ESAT-6, a type VII secretion system (Wss) protein from Streptomyces, was the target, and the binder was a 70-residue minibinder.

Target sequence: MAGKQKLEDAAVVKLQNDMYTKYDGIRSRVHSLQQVIDGLEGQWQGIGRAAFDKKQYEINESLQNIGKILGDVIEAMTKTRHIKDSKEDDVRASVNRIDVHDGAPTVSPFSSY
Starting binder sequence: SRRERIRRLYRRVLRYATDKEKDDIAELYRLFAEIYAAAGENGEELFRDTRVFFRNLEERLKARRARERQ

In silico complex, binder last:
């Protein structure tokens, strides 16, 4: 095994860990933000669903798409390597936790079973 | 450049962000740069989705600030 390959693998592991941590942290913060805003708007005005859904949907969808690209990048980095504990599955799971309709007044974050 | 355009949007979002949110938004900007360096063919899609994300996030945070001032 060439030392060049081993060094590249360590750099790839570090990069994917950093990218996953950033992505999932942002997903969590965006989710929390939308829950706060949804509570305020739902209580205040009974929500015009179409206008409300459009902006929240676009935030959720674009974050989901960024995560899908991140997963693809990590997959490409690790495809021909023996990367232990790849973050690709973690990124894909984080993407799947995004509900593009998150922020609708009737959707509860506590409905996860 | 596409990176500079995202940087300008990121700075606009920071205008309306709390101190805790600023750290997360800065991490997203750095994540964009890292993915962009590795994206190859997907760079244009990444730019478009990142632009949509930052633009809409700015609008949401701005609306939050307006409601909090009432």

All structures and outcomes described here were computed, not measured in an experiment.

### Mutant 1: L31I

The first mutation replaced L31, in the binder's second helix, with isoleucine, and it is predicted to be deleterious. In the starting design, which served as the first reference, L31 lay against M19, K22 and Y23 of the target. The mutant's binding pose could not be modelled reliably, so its new contacts are unknown. Leucine and isoleucine are similar in size and greasiness but branch at different points, so the likely issue is shape. The reference kept L31.

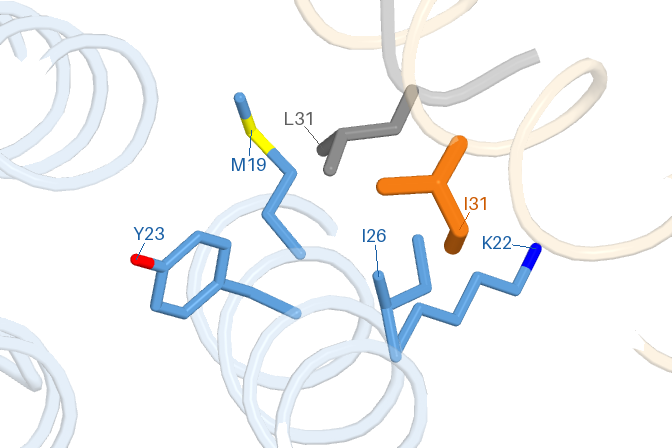
Close-up of L31I, with the old side chain in gray, the new one in orange and the target's M19, K22, Y23 and I26 in blue. Only one of the repeated predictions is pictured each time, with dashes for its possible hydrogen bonds; the description keeps to bonds found in a majority of the models.

### Mutant 2: F53T

F53 sits in the binder's third helix, and changing it to threonine is predicted to be deleterious. The phenylalanine had packed against three hydrophobic target residues, V30, I59 and L63. Threonine made a hydrogen bond to the target's S62 instead. Elsewhere, the binder's L57 picked up a contact with target I59 while the binder's R60 lost one. A small, partly polar side chain probably could not replace the hydrophobic surface of the aromatic ring. F53 stayed in the reference.

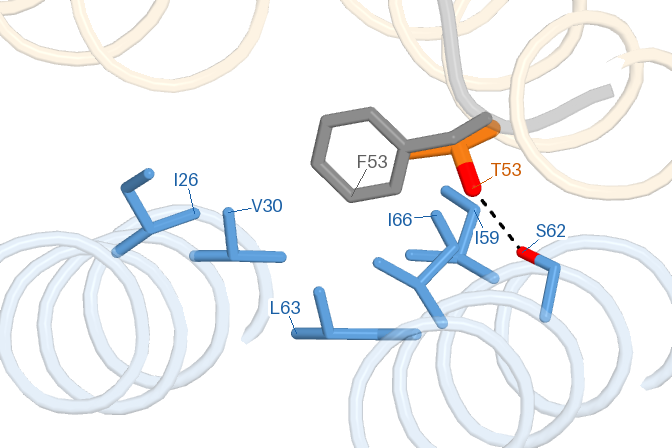
Close-up of F53T beside the target's I26, V30, I59, S62, L63 and I66.

### Mutant 3: L31T

This mutant returned to position 31, this time with threonine, and the predicted effect is again negative. The leucine's packing on the target's M19, K22 and Y23 was what the mutation put at stake, and no trustworthy pose emerged to show what threonine did in its place. Threonine is smaller than leucine and carries a hydroxyl group, so it probably offered less hydrophobic contact. The leucine was retained.

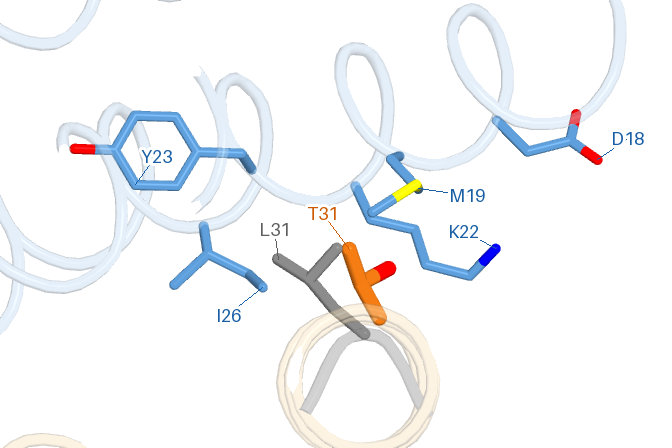
Close-up of L31T, laid onto the earlier design's pose, with the target's D18, M19, K22, Y23 and I26.

### Mutant 4: F53N and R60Q

Two mutations in the third helix were made together, F53N and R60Q, and predicted affinity decreases. In the reference, F53 packed on the target's V30, I59 and L63, while R60 packed on I37, Q56 and I59 and formed a salt bridge with the target's D38. The model gave no dependable placement for either new side chain. Asparagine is polar where phenylalanine was hydrophobic, and glutamine has no charge with which to pair with D38, so either change could have hurt. F53T had already been unfavorable alone, but R60Q was not tested separately. Neither mutation was kept.

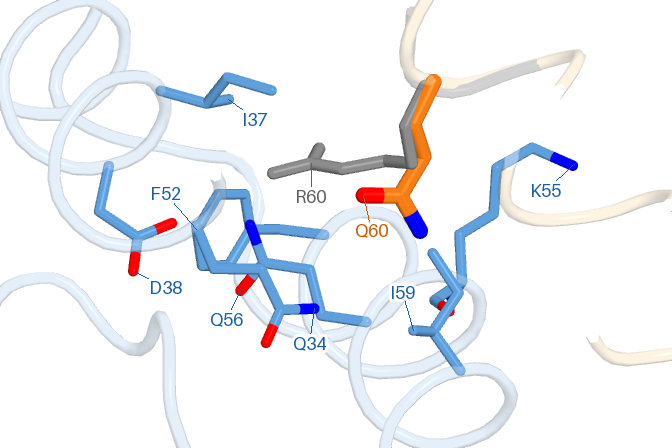
Close-up of R60Q, laid onto the earlier design's pose, with the target's Q34, I37, D38, F52, K55, Q56 and I59.

### Mutant 5: L31K

Lysine at position 31 is predicted to be strongly deleterious. Here a charged side chain took the place of the leucine that had rested on the target's M19, K22 and Y23, and the resulting pose was too uncertain to read contacts from. One plausible reason is charge: the mutation brought a positive side chain to a spot beside the target's own positive K22, and removed a hydrophobic one. L31 remained in the reference.

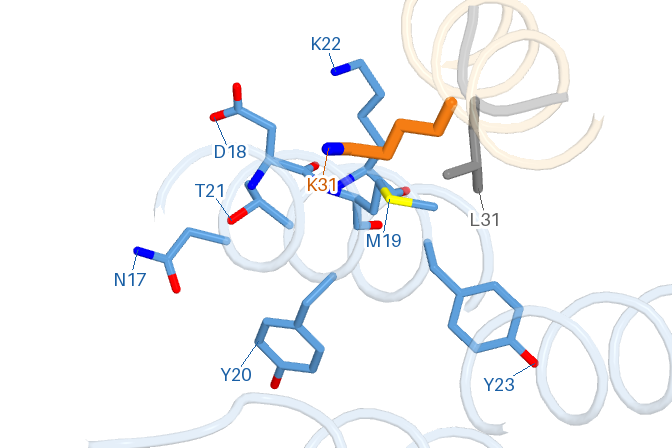
Close-up of L31K, laid onto the earlier design's pose, with the target's N17, D18, M19, Y20, T21, K22 and Y23.

### Mutant 6: R30E

R30, also in the second helix, became glutamate, and this mutation is predicted to be beneficial. Both the old and new side chains only grazed the target's K22. However, the binder's neighboring E27 gained a salt bridge with target R29, and the binder's L57 gained packing on target I59. Taking a positive charge away from the vicinity of K22 probably relieved some repulsion. R30E was carried forward, so the reference now had E30.

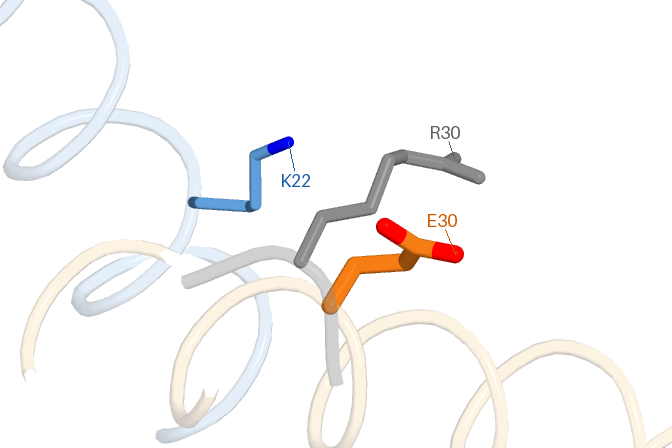
Close-up of R30E with the target's K22.

### Mutant 7: E21L

E21 lies near the start of the second helix, and its replacement by leucine is predicted to be strongly deleterious. In the reference, E21 packed on the target's L33. On paper, a leucine might be expected to suit a leucine neighbor, yet the mutant had no reliable pose in which to check this. The known contact does not explain so large a loss. The reference kept E21.

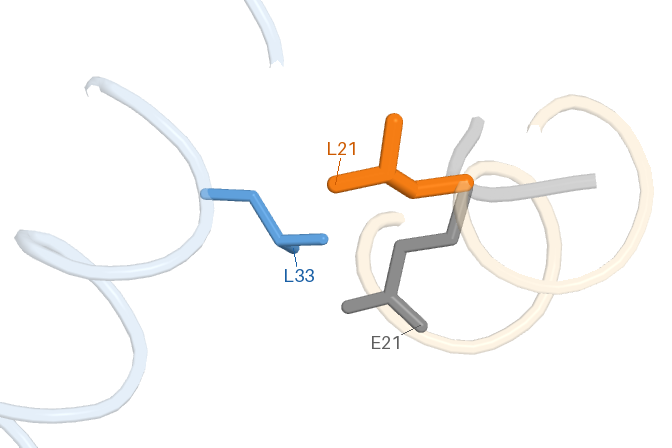
Close-up of E21L, laid onto the earlier design's pose, with the target's L33.

### Mutant 8: I35L

Exchanging I35 for leucine, further along the second helix, is predicted to be neutral. The isoleucine had packed on M19 and L70 of the target. The leucine held on to L70, gave up M19, and reached I69 and V73. One hydrophobic side chain had replaced another of the same size on a hydrophobic patch, which probably explains why little changed. The mutation was not adopted, and the reference stayed with I35.

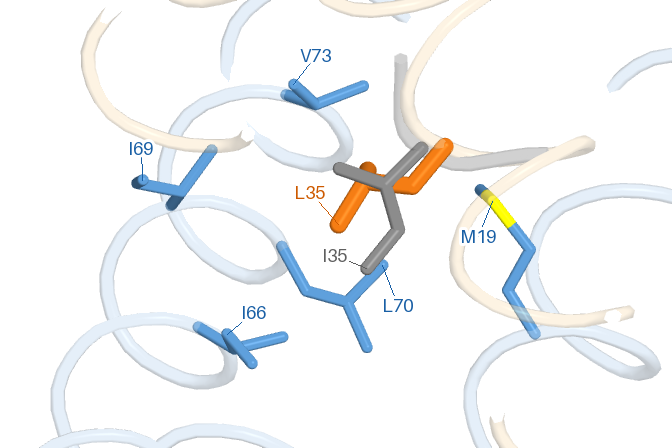
Close-up of I35L with the target's M19, I66, I69, L70 and V73.

### Mutant 9: L28N

With asparagine in place of L28 in the second helix, predicted affinity decreases by a large margin. The leucine had packed on the target's I26. No firm pose was obtained for the mutant, so what the asparagine touched, if anything, is unknown. A polar side chain next to a hydrophobic isoleucine is a poor exchange, and that is the likeliest reason for the loss. L28 was left in place.

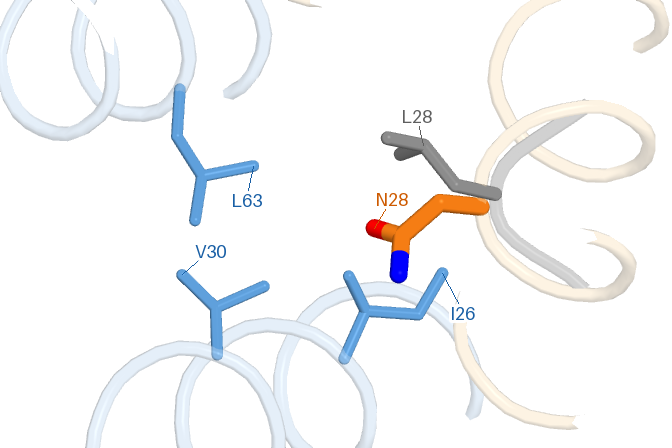
Close-up of L28N, laid onto the earlier design's pose, with the target's I26, V30 and L63.

### Mutant 10: E30I and R67Y

This mutant combined E30I in the second helix with R67Y near the end of the third, and is predicted to be neutral overall. I30 packed on the target's K22, which E30 had only brushed. R67 had packed on the target's E41 and W44 and formed a salt bridge with E41; Y67 instead packed on L40 and Q43 and made a hydrogen bond to Q43. Elsewhere, the binder's E21 lost its contact with target L33, and E27 lost its salt bridge with target R29. Gains and losses may have canceled out, but the pair cannot be separated. The reference kept E30 and R67.

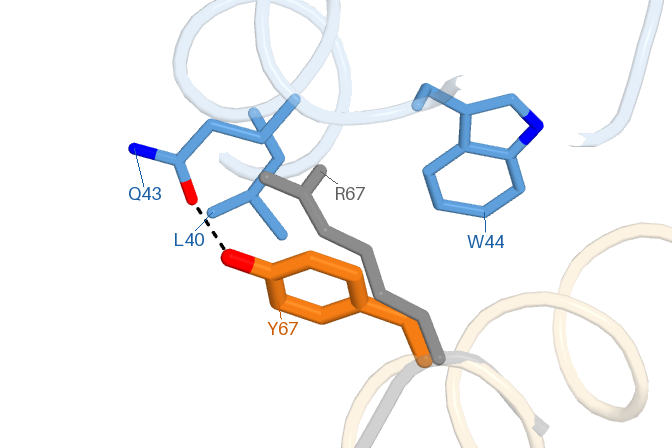
Close-up of R67Y, with the old binder laid onto the new pose, and the target's L40, Q43 and W44.

### Mutant 11: E27Q and A38M

E27Q and A38M, both in the second helix, were introduced together, and the pair is predicted to be strongly deleterious. E27 had packed on the target's I26 and formed a salt bridge with its R29, whereas A38 had only just met V73. Neither new side chain could be placed with confidence. Glutamine is nearly the same size as glutamate but uncharged, so the loss of pairing with R29 may have contributed. The larger methionine at 38 may also have been at fault. Both original residues were retained.

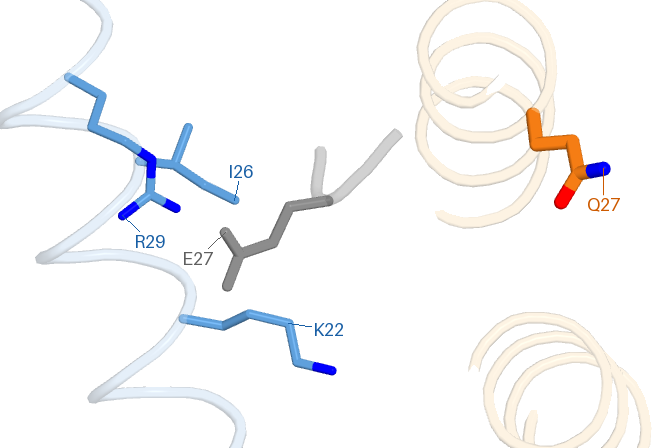
Close-up of E27Q, laid onto the earlier design's pose, with the target's K22, I26 and R29.

### Mutant 12: L28M

Position 28 was mutated again, now to methionine, and the predicted effect is positive. L28 had packed on the target's I26; M28 kept that contact and added V30. Two further contacts appeared elsewhere: the binder's F32 packed on target L63, and the binder's R60 formed a salt bridge with target D38. Methionine is hydrophobic, long and flexible, which probably let it cover more of this greasy surface. L28M joined R30E in the reference.

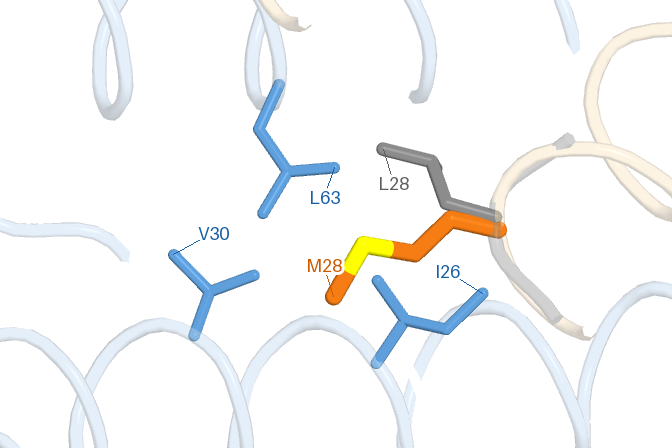
Close-up of L28M with the target's I26, V30 and L63.

### Mutant 13: E68M

E68 is near the far end of the third helix, and its change to methionine is predicted to be neutral. Before and after the mutation, the side chain made only marginal contact with the target's L40. With so little interaction there, swapping a charged residue for a hydrophobic one probably had little to act on. The reference kept E68.

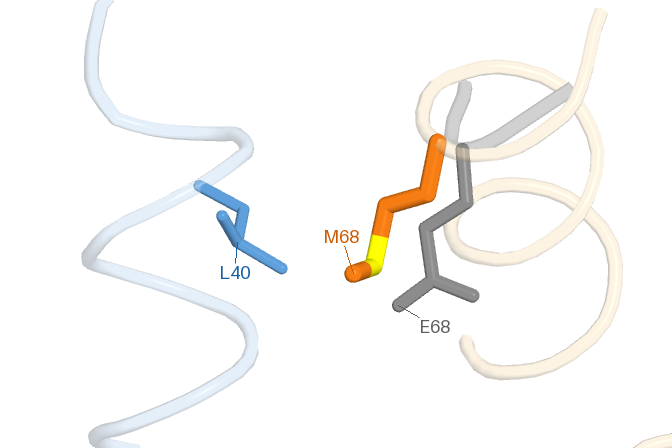
Close-up of E68M with the target's L40.

### Mutant 14: L31F and L57V

The second-helix mutation L31F was paired with L57V in the third helix, and the modelled interaction gets much weaker. The direct contacts give little hint of this. F31 kept the leucine's packing on the target's M19, K22, Y23 and I26 and added L70, while V57 still packed on I59. Elsewhere, the binder's F32 lost its contact with target L63, and R60 lost a hydrogen bond to target Q34. The bulkier phenylalanine may have disturbed its surroundings, but neither mutation can be blamed alone. L31 and L57 stayed.

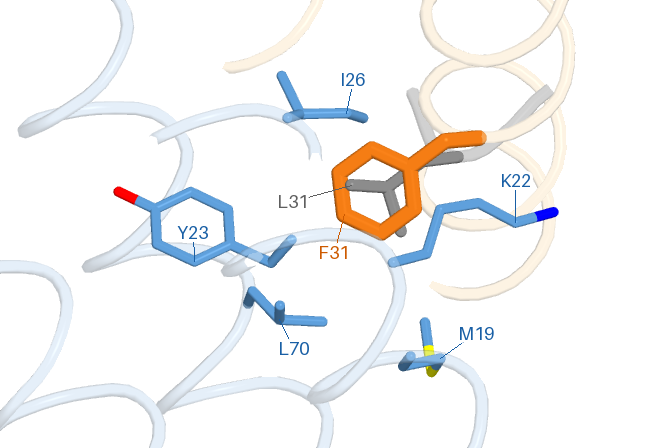
Close-up of L31F with the target's M19, K22, Y23, I26 and L70.

### Mutant 15: E45F

Phenylalanine in place of E45, early in the third helix, is predicted to be strongly deleterious. E45 had packed on the target's I69, but the phenylalanine hardly met it. Other contacts went too: the binder's F32 with target L63, I35 with target M19, and the R60 hydrogen bond to target Q34. The large aromatic ring probably did not fit in the space that glutamate had occupied. E45 was kept.

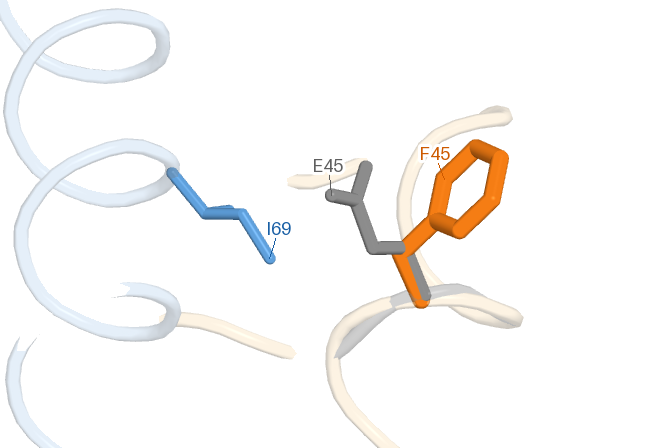
Close-up of E45F with the target's I69.

### Mutant 16: D49K

D49, in the third helix, was changed to lysine, and the predicted effect is strongly negative. The aspartate had made a hydrogen bond to the target's N65 and packed on both N65 and I66. The mutant's pose was too uncertain to show whether any of this survived. Lysine is longer and carries the opposite charge, so it probably could not take over the aspartate's compact, polar role. The reference retained D49.

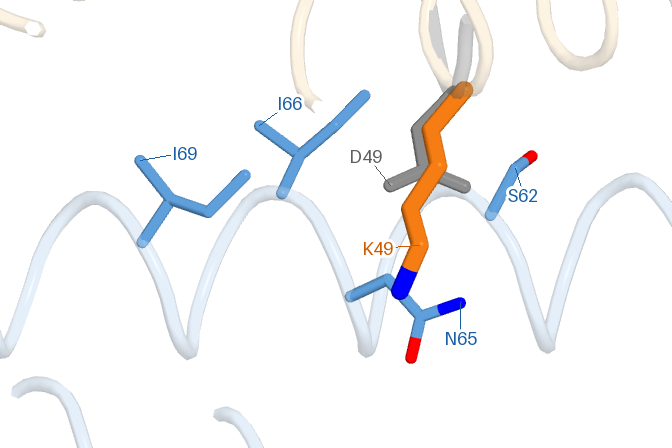
Close-up of D49K, laid onto the earlier design's pose, with the target's S62, N65, I66 and I69.

### Mutant 17: E21F and E34A

Two second-helix glutamates were replaced at once, by E21F and E34A, and the combination is predicted to be strongly deleterious. E21 had packed on the target's L33, and E34 had formed a salt bridge with its K22. No dependable pose was found for the mutant. Alanine has no charge to offer K22, which may account for part of the loss. E21L had also fared badly, though, so the two contributions remain tangled. Both glutamates were kept.

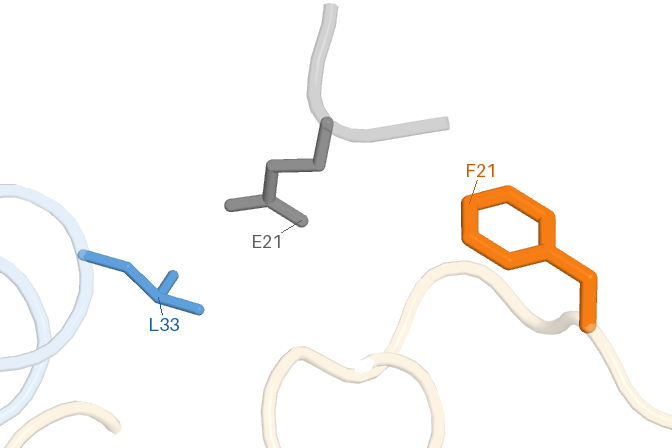
Close-up of E21F, laid onto the earlier design's pose, with the target's L33.

### Mutant 18: N42K and E58A

N42K, at the start of the third helix, was combined with E58A further along it, and the pair is predicted to be beneficial. N42 had barely met the target's I69 and D72, whereas K42 packed on both and formed a salt bridge with D72. The binder's residue 58 had no lasting contact with the target in either form. D49 gained packing on target S62, while E21 lost its contact with target L33 and M28 lost V30. The new pairing of opposite charges at D72 is a plausible source of the gain, but E58A was not tested apart from it. Both mutations were carried forward.

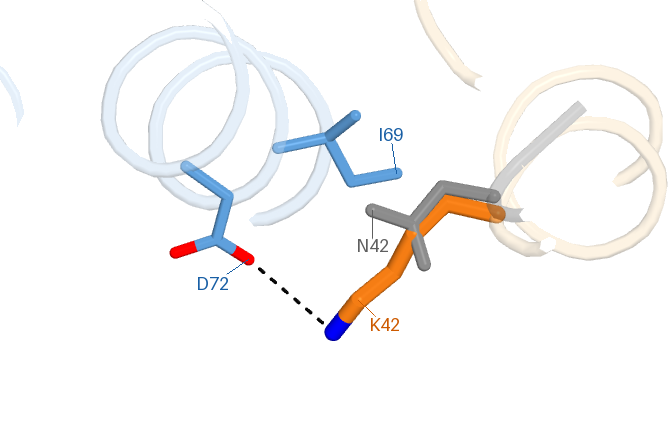
Close-up of N42K with the target's I69 and D72.

### The best design

The overall best was this last mutant, which carried R30E, L28M, N42K and E58A. Its predicted affinity is far higher than that of the starting design, and its interface was modelled with confidence.

Final binder sequence: SRRERIRRLYRRVLRYATDKEKDDIAEMYELFAEIYAAAGEKGEELFRDTRVFFRNLAERLKARRARERQ

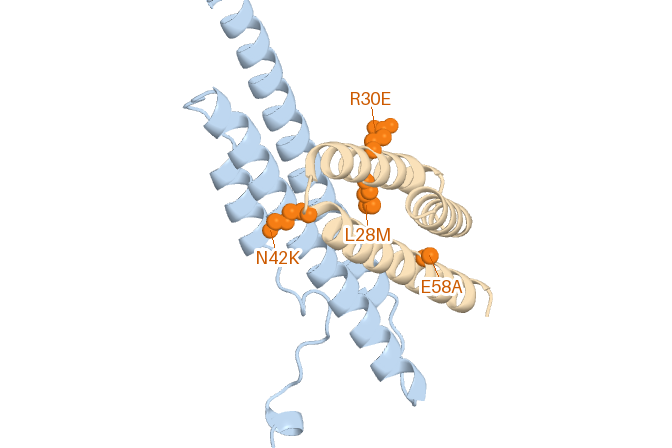
The whole final complex, with the target in pale blue, the binder in pale orange and the side chains that differ from the start as orange spheres.

### What this target wants from a binder

The predictions favor a hydrophobic core flanked by well-placed charges. In the binder's second helix, position 31 favored leucine against the target's M19, K22 and Y23: isoleucine, threonine and lysine all did worse alone, and phenylalanine did worse alongside L57V. Position 28 called for a hydrophobic side chain near the target's I26, with methionine preferred to leucine and asparagine strongly disfavored. Position 35 accepted isoleucine or leucine. In the third helix, F53 suited the pocket of V30, I59 and L63 better than threonine did, and asparagine also fared poorly there, though together with R60Q.

Charge mattered around this core. Near the target's K22, the predictions favored glutamate over arginine at position 30, and a positive charge at position 31 was heavily penalized. Keeping E34 opposite K22, E27 near R29 and R60 opposite D38 looks prudent, although each was changed only in a pair. A lysine at position 42 facing D72 looks promising, with the same caution. D49 is best kept beside N65, and E45 should not give way to a bulky aromatic.

E21 also seems worth keeping, for reasons the contacts leave open: its packing on L33 vanished in the best design without apparent harm. The end of the third helix looked more forgiving, since E68M changed little, as did R67Y when combined with E30I.